# Mutating a helical minibinder against an Mth938-like domain

The binder covered a patch of the Mth938-like domain-containing protein built almost entirely from loops. An aromatic ring sat beside a glycine and a strand lysine, a second stretch offered a tyrosine and polar side chains, and further loops contributed tryptophan, arginine, histidines and the terminal cysteine.

Target sequence: MIEAYSFGKIIVNGQTYYQDIIITPKGVRSNWWRKEGHCLHISDLEDVLLETQPEVLVIGKGSSGMMKVPNEFQKTLKAKNIEVIAENTNKAVQIYNELATKKRVVGAFHLTC

Starting binder, 66 residues: QSEMELMRELLQILYGLGPISREEKERYWSDPKVREEFKVFLGHIKDQPGTKTEKALMFLNYVRYQ

Co-folded model of the target and the binder:
């Protein structure tokens, strides 16, 4: 359960994170680093996706949506039967909380721009 | 307190907590691009409550992706 989000800061299950995170059914993975800071690649999530095999991947693109989610990324996941929902992080948090009680969801959240 | 004095304090906090090395601290401090990014970062957080430690951690995330 994501309790709060603001620019640069997210609170999940009573824990505060100041770096980008991934949330899976098993918990929070902190210090999520990407190959390109504002462009998402499959390799940035591959291990988590293989381990979790989620129905839905919720992506927070940052407060201003600066992280790009390329069309090729979305096509690749669709071919693997993973629904991708990419929104600015404020909205992505709301969607994650709604879906995580209903489906097997991975959330990947960029916290700044 | 000036923006640059605050930046120096936040970098010192990051060094003390351990996420950055002494070399990284000096590199960030001396880099005009990082100094410019700090001013933009302050605009993003101007009205957020929080400790200097919290702001330091947020700045580290911000500068590493810019």
């Amino acid at each position: 359960m994501i309790e709060a989000y603001s620019f640069g800061k997210i609170i999940v299950n009573g824990q505060t994170y100041y770096q980008d995170i991934i949330i899976t059914p098993k918990g929070v993975r902190s210090n999520w680093w990407r190959k390109e800071g504002h462009c998402l690649h499959i390799s940035d999530l591959e291990d988590v996706l293989l381990e979790t095999q989620p129905e839905v991947l919720v992506i927070g693109k940052g407060s201003s949506g600066m992280m790009k989610v390329p069309n090729e990324f979305q096509k690749t996941l669709k071919a693997k039967n993973i629904e991708v929902i990419a929104e600015n992080t404020n909205k992505a948090v709301q969607i994650y909380n709604e879906l995580a009680t209903k489906k097997r969801v991975v959330g990947a959240f960029h916290l700044t721009c | 307190q000036s923006e640059m004095e605050l930046m120096r304090e936040l970098l010192q906090i990051l060094y003390g907590l351990g996420p950055i090395s002494r070399e990284e601290k000096e590199r960030y401090w001396s880099d005009p691009k990082v100094r410019e990014e700090f001013k933009v970062f302050l605009g993003h957080i101007k009205d957020q409550p929080g400790t200097k430690t919290e702001k330091a951690l947020m700045f580290l995330n911000y500068v590493r992706y810019q």

Every structure here was predicted, and every binding outcome was computed from those structures rather than measured.

At the start, binder helix 3 gathered Phe41, His44 and Ile45 around target Phe7, while helix 4 ran from target Lys9 and Tyr18 to Trp33. Each round was compared with the parent sequence, meaning the best design up to that point.

## Round 1: F41L/Q48S

Introducing F41L/Q48S gave a decline in predicted binding. Binder Phe41 had rested against target Phe7, and loop residue Gln48 had hydrogen-bonded to target Ser6 and the Phe7 backbone. The variant could not be placed reliably. Both smaller side chains may have fallen short of their partners, but their effects could not be separated.

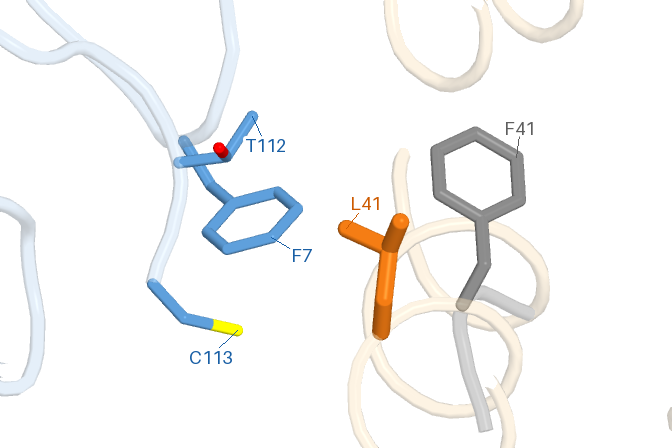
F41L is shown with the old side chain in gray, the new one in orange, and target Phe7, Thr112 and Cys113 in blue. Only one of the repeated predictions is pictured each time, with dashes for its possible hydrogen bonds; a bond that most other predictions lack is treated as absent in the text.

## Round 2: Q48M

The modelled interaction between the target and the Q48M variant suffered. Methionine lacks the amide that had suited target Ser6 and the Phe7 backbone, and no dependable binding geometry emerged. It may have given up those hydrogen bonds without supplying anything in return.

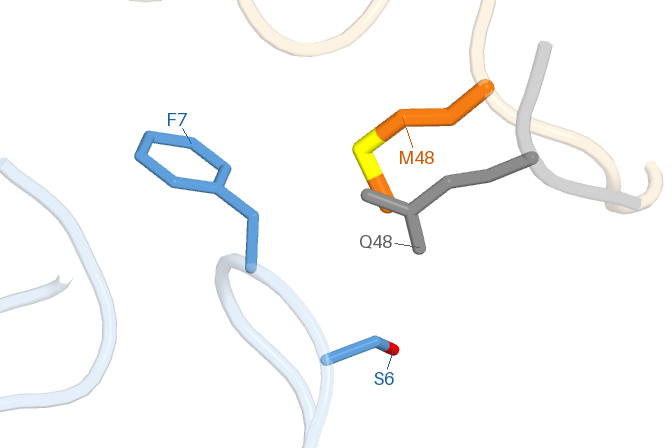
Q48M is shown beside target Ser6 and Phe7.

## Round 3: R64M/Q66L

When R64M/Q66L was applied, contact with the target was expected to weaken. Binder Arg64, on helix 4, had held no steady contact, and terminal Gln66 had only grazed target His38. The variant's placement was uncertain, and such sparse contacts did not explain the decline.

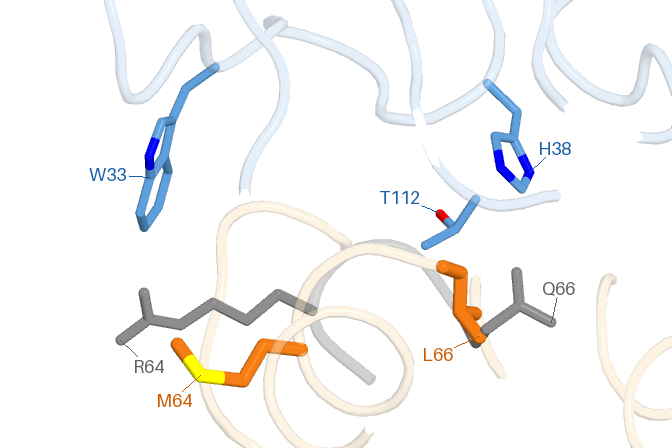
R64M and Q66L are shown with target Trp33, His38 and Thr112.

## Round 4: M58Y

M58Y appeared detrimental to predicted binding. Binder Met58, on helix 4, had lain against target Gly8 and Tyr18, whereas the variant found no convincing pose. Packing against glycine means approaching the backbone closely, and a broad, rigid ring may not have fitted.

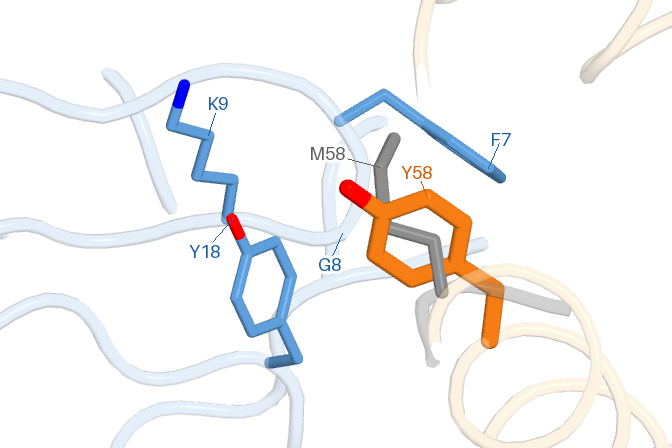
M58Y is shown among target Phe7, Gly8, Lys9 and Tyr18.

## Round 5: R64L

Our model estimated that R64L diminished binding. Binder Arg64 had no persistent contact to lose, and the variant was not docked with confidence, so the cause remained unclear. Together with round 3, this suggested that a charged side chain suited the position better than a hydrophobic one.

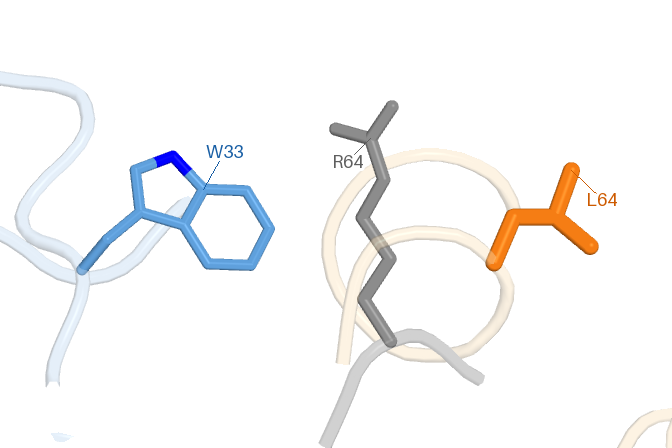
R64L is shown near target Trp33.

## Round 6: Q48S/Y65Q

Introducing Q48S/Y65Q brought a drop in computed binding. The pair replaced the binder's hydrogen-bonding Gln48 and its helix 4 residue Tyr65, which had covered target Trp33, Arg34, Gly37 and His110. No trustworthy complex resulted, and either mutation could have been responsible.

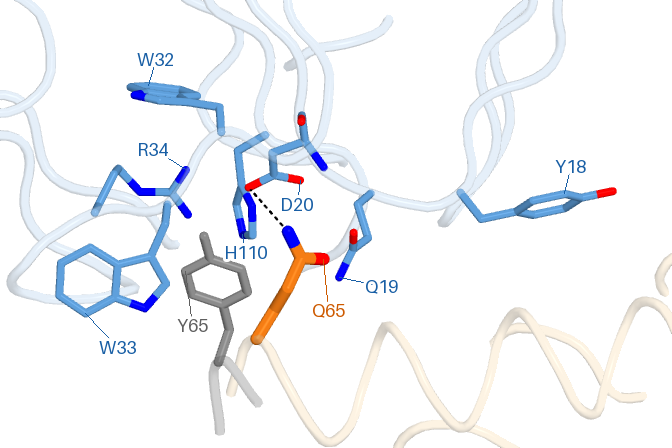
Y65Q is shown with target residues including Trp33, Arg34 and His110.

## Round 7: E3M/L6M

The predicted interaction with the E3M/L6M variant worsened. Neither binder Glu3 nor Leu6, both on helix 1, had consistently touched the target, and the variant had no well-defined pose. The contacts offered no explanation.

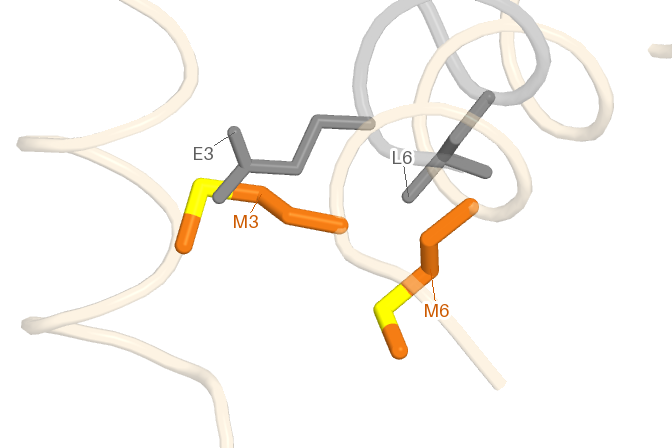
E3M and L6M are shown with no target residue close enough to draw.

## Round 8: E54Y

With E54Y applied, the binder's hold on the target was predicted to loosen. Binder Glu54, on helix 4, had formed a salt bridge with target Lys9 while hydrogen-bonding to and leaning on target Tyr18. Neutral tyrosine cannot supply that charge pair, which may be why the variant lacked a reliable pose. The starting design remained the parent sequence.

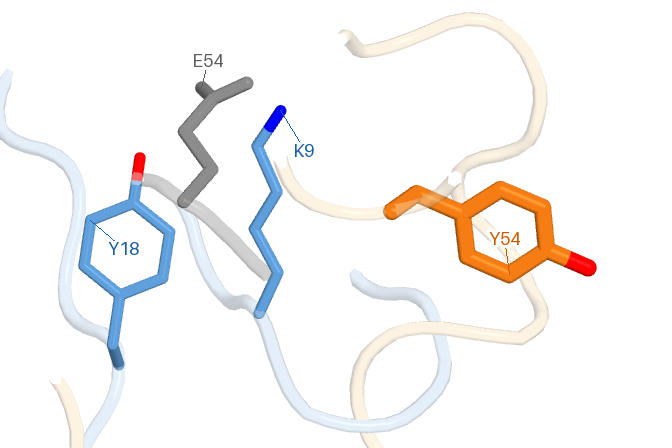
E54Y is shown with target Lys9 and Tyr18, with the variant laid onto the earlier design's pose.

## Round 9: M58I/Y65N

M58I/Y65N appeared beneficial to modelled binding and became the parent sequence. Binder Ile58 kept the packing against target Gly8 and Tyr18 and added Phe7, while Asn65 traded tyrosine's broad coverage for a backbone hydrogen bond with target His38. A compact, branched side chain may have fitted position 58 better than methionine or tyrosine, although neither mutation was tested alone.

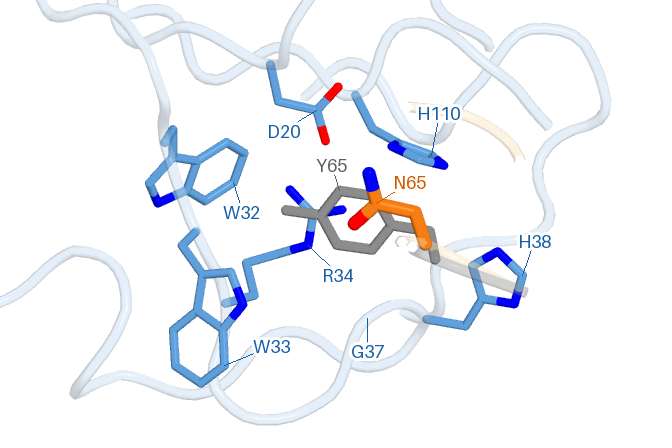
Y65N is shown with target residues including Trp33, Arg34, His38 and His110.

## Round 10: P19Q

Our model estimated that P19Q boosted binding greatly, and the mutation was carried forward. In a binder loop, Pro19 had made no lasting contact, and its replacement only brushed the target's own Gln19. Elsewhere, binder Asn65 gained a hydrogen bond to target Arg34, and binder Asn61 recovered one to target Asp20 that the starting design had made.

So light a touch seemed insufficient to explain the gain. Removing proline's backbone constraint may have let helix 4 settle more favorably.

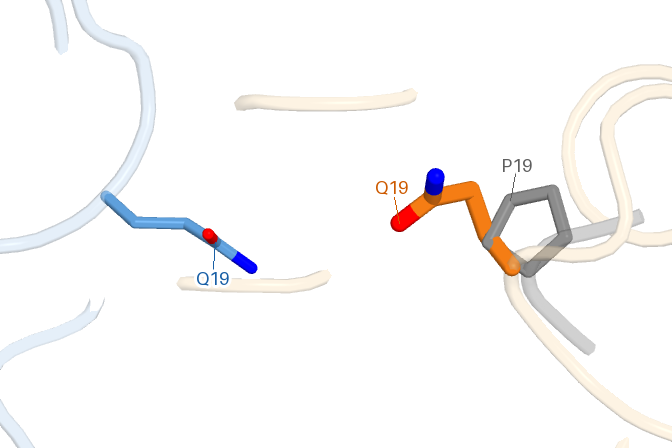
The binder's P19Q is shown beside target Gln19.

## Round 11: E54L/Y62W

Introducing E54L/Y62W produced a steep decline in predicted binding. Leucine removed the charge that had paired with target Lys9, and tryptophan enlarged a helix 4 ring that had nestled against target Phe7, Thr112 and Cys113. No credible pose remained. The lost charge echoed round 8, though crowding at position 62 may also have contributed.

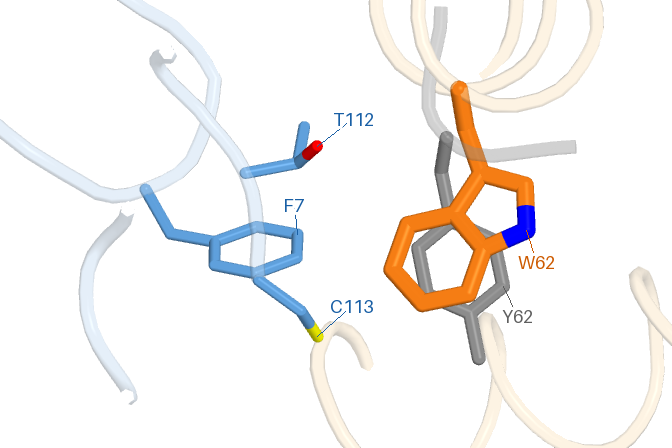
Y62W is shown with target Phe7, Thr112 and Cys113.

## Round 12: M4Y/H44F

The computed interaction between the target and the M4Y/H44F variant suffered badly. Binder His44 had touched both target Phe7 and Cys113, but Phe44 kept only Phe7. Position 4, on helix 1, had no steady contact before or after. That made H44F the likelier cause, without isolating it.

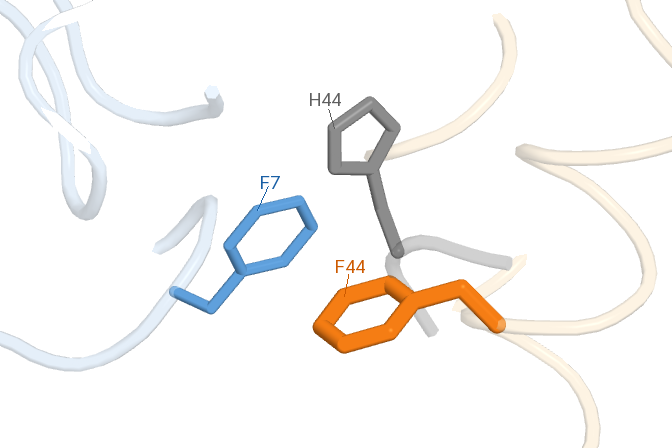
H44F is shown beside target Phe7, with the old binder laid onto the new pose.

## Round 13: H44I/R64L

When H44I/R64L was applied, binding was expected to weaken. Binder Ile44 likewise kept target Phe7 and lost Cys113. Binder Arg64 had by now come to rest on target Trp33, a contact that leucine did not keep. Either loss could have mattered, and added packing between binder Asn61 and target Gln19 evidently did not compensate.

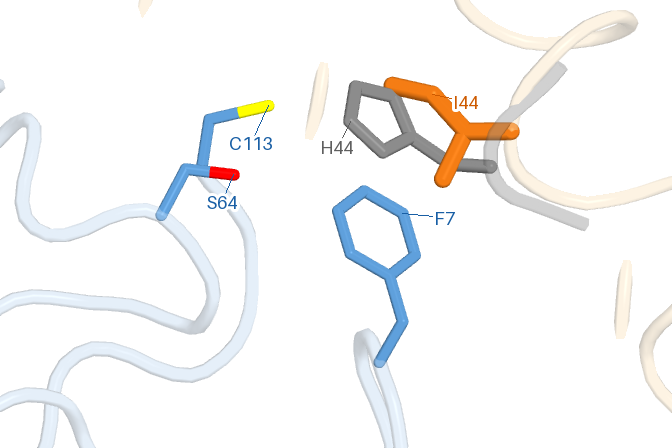
H44I is shown with target Phe7, Ser64 and Cys113.

## Round 14: N65H

N65H appeared detrimental to computed binding. Binder Asn65 had hydrogen-bonded to target Arg34 and touched His110, whereas histidine lay against Trp33 instead. Binder Tyr62 also lost contact with target Cys113. The small amide probably suited the local hydrogen-bond geometry better than the ring did.

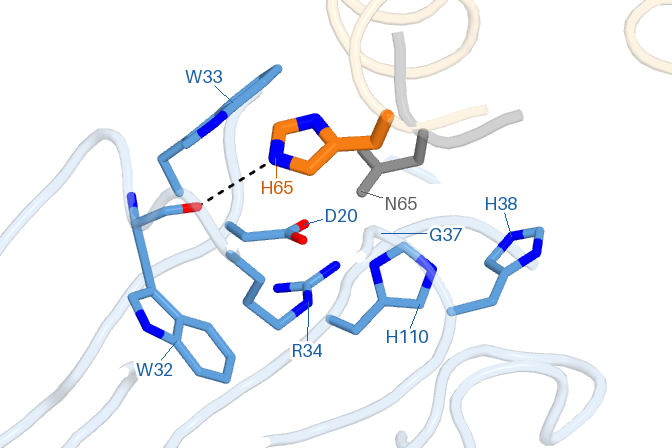
N65H is shown with target residues including Trp33, Arg34 and His110.

## Round 15: E54M/N65F

Our model estimated that E54M/N65F diminished binding sharply. Binder Met54 still touched target Tyr18 but lost both the hydrogen bond to it and the Lys9 salt bridge. Binder Phe65 spread over target Trp33, Arg34, Gly37 and His110 and made a backbone hydrogen bond with His38, but gave up the bond to Arg34.

Binder Leu57 and Asn61 also gained contacts with target Gln19. The broader packing apparently could not repay the lost polar interactions.

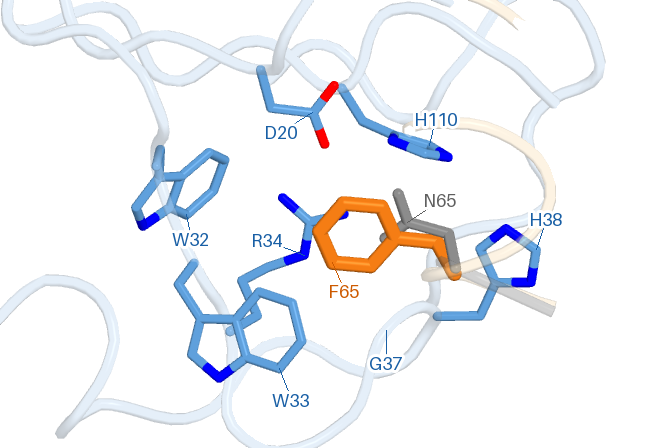
N65F is shown with target residues including Trp33, Arg34, Gly37, His38 and His110.

## Round 16: Q48F/R64K

Introducing Q48F/R64K improved predicted binding, and both mutations were kept. Binder Phe48 exchanged a hydrogen bond to the target Phe7 backbone for packing against target Lys9, while Lys64 preserved the positive charge and the contact with target Trp33. Binder Leu57 gained a backbone hydrogen bond with target Gln19, and Asn61 added packing against target Gln19 and Thr112.

An aromatic face can lie along lysine's hydrocarbon stem, perhaps offering compensation that serine and methionine had not. Those were tried in a different parent sequence, however, and Q48F was never separated from R64K.

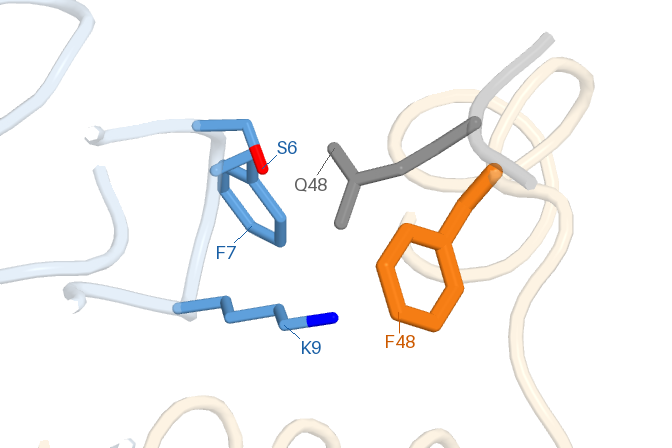
Q48F is shown with target Ser6, Phe7 and Lys9.

## The resulting design

The best design carried P19Q/Q48F/M58I/R64K/Y65N. It had a confidently modelled interface and was predicted to bind far better than the start.

Final sequence: QSEMELMRELLQILYGLGQISREEKERYWSDPKVREEFKVFLGHIKDFPGTKTEKALIFLNYVKNQ

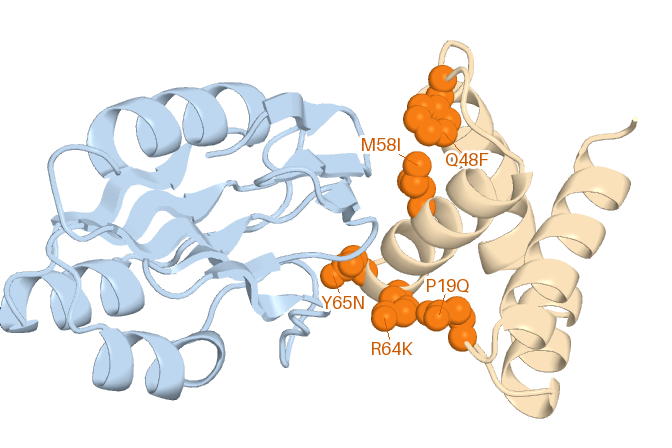
The whole final complex is shown with the target in pale blue, the binder in pale orange, and side chains that differ from the start as orange spheres.

## What this target wants from a binder

The predictions favored enclosing target Phe7 with binder Phe41, His44, Ile45, Ile58 and Tyr62, with His44 and Tyr62 also reaching target Cys113. Along helix 4, they favored specific polar partners: glutamate at 54 for target Lys9 and Tyr18, and small amides at 61 and 65 for target Asp20 and Arg34. Binder Leu57 covered target Tyr18. The best design also placed an aromatic ring at 48 against target Lys9 and a long, positive side chain at 64 against target Trp33, and glutamine was strongly preferred to proline at binder position 19.

The predictions disfavored variants that neutralized position 54, put tyrosine at 58, made 64 hydrophobic or replaced Asn65 with a ring. Replacing Phe41, His44 or Tyr62 also looked unfavorable, although that evidence came only from paired mutations.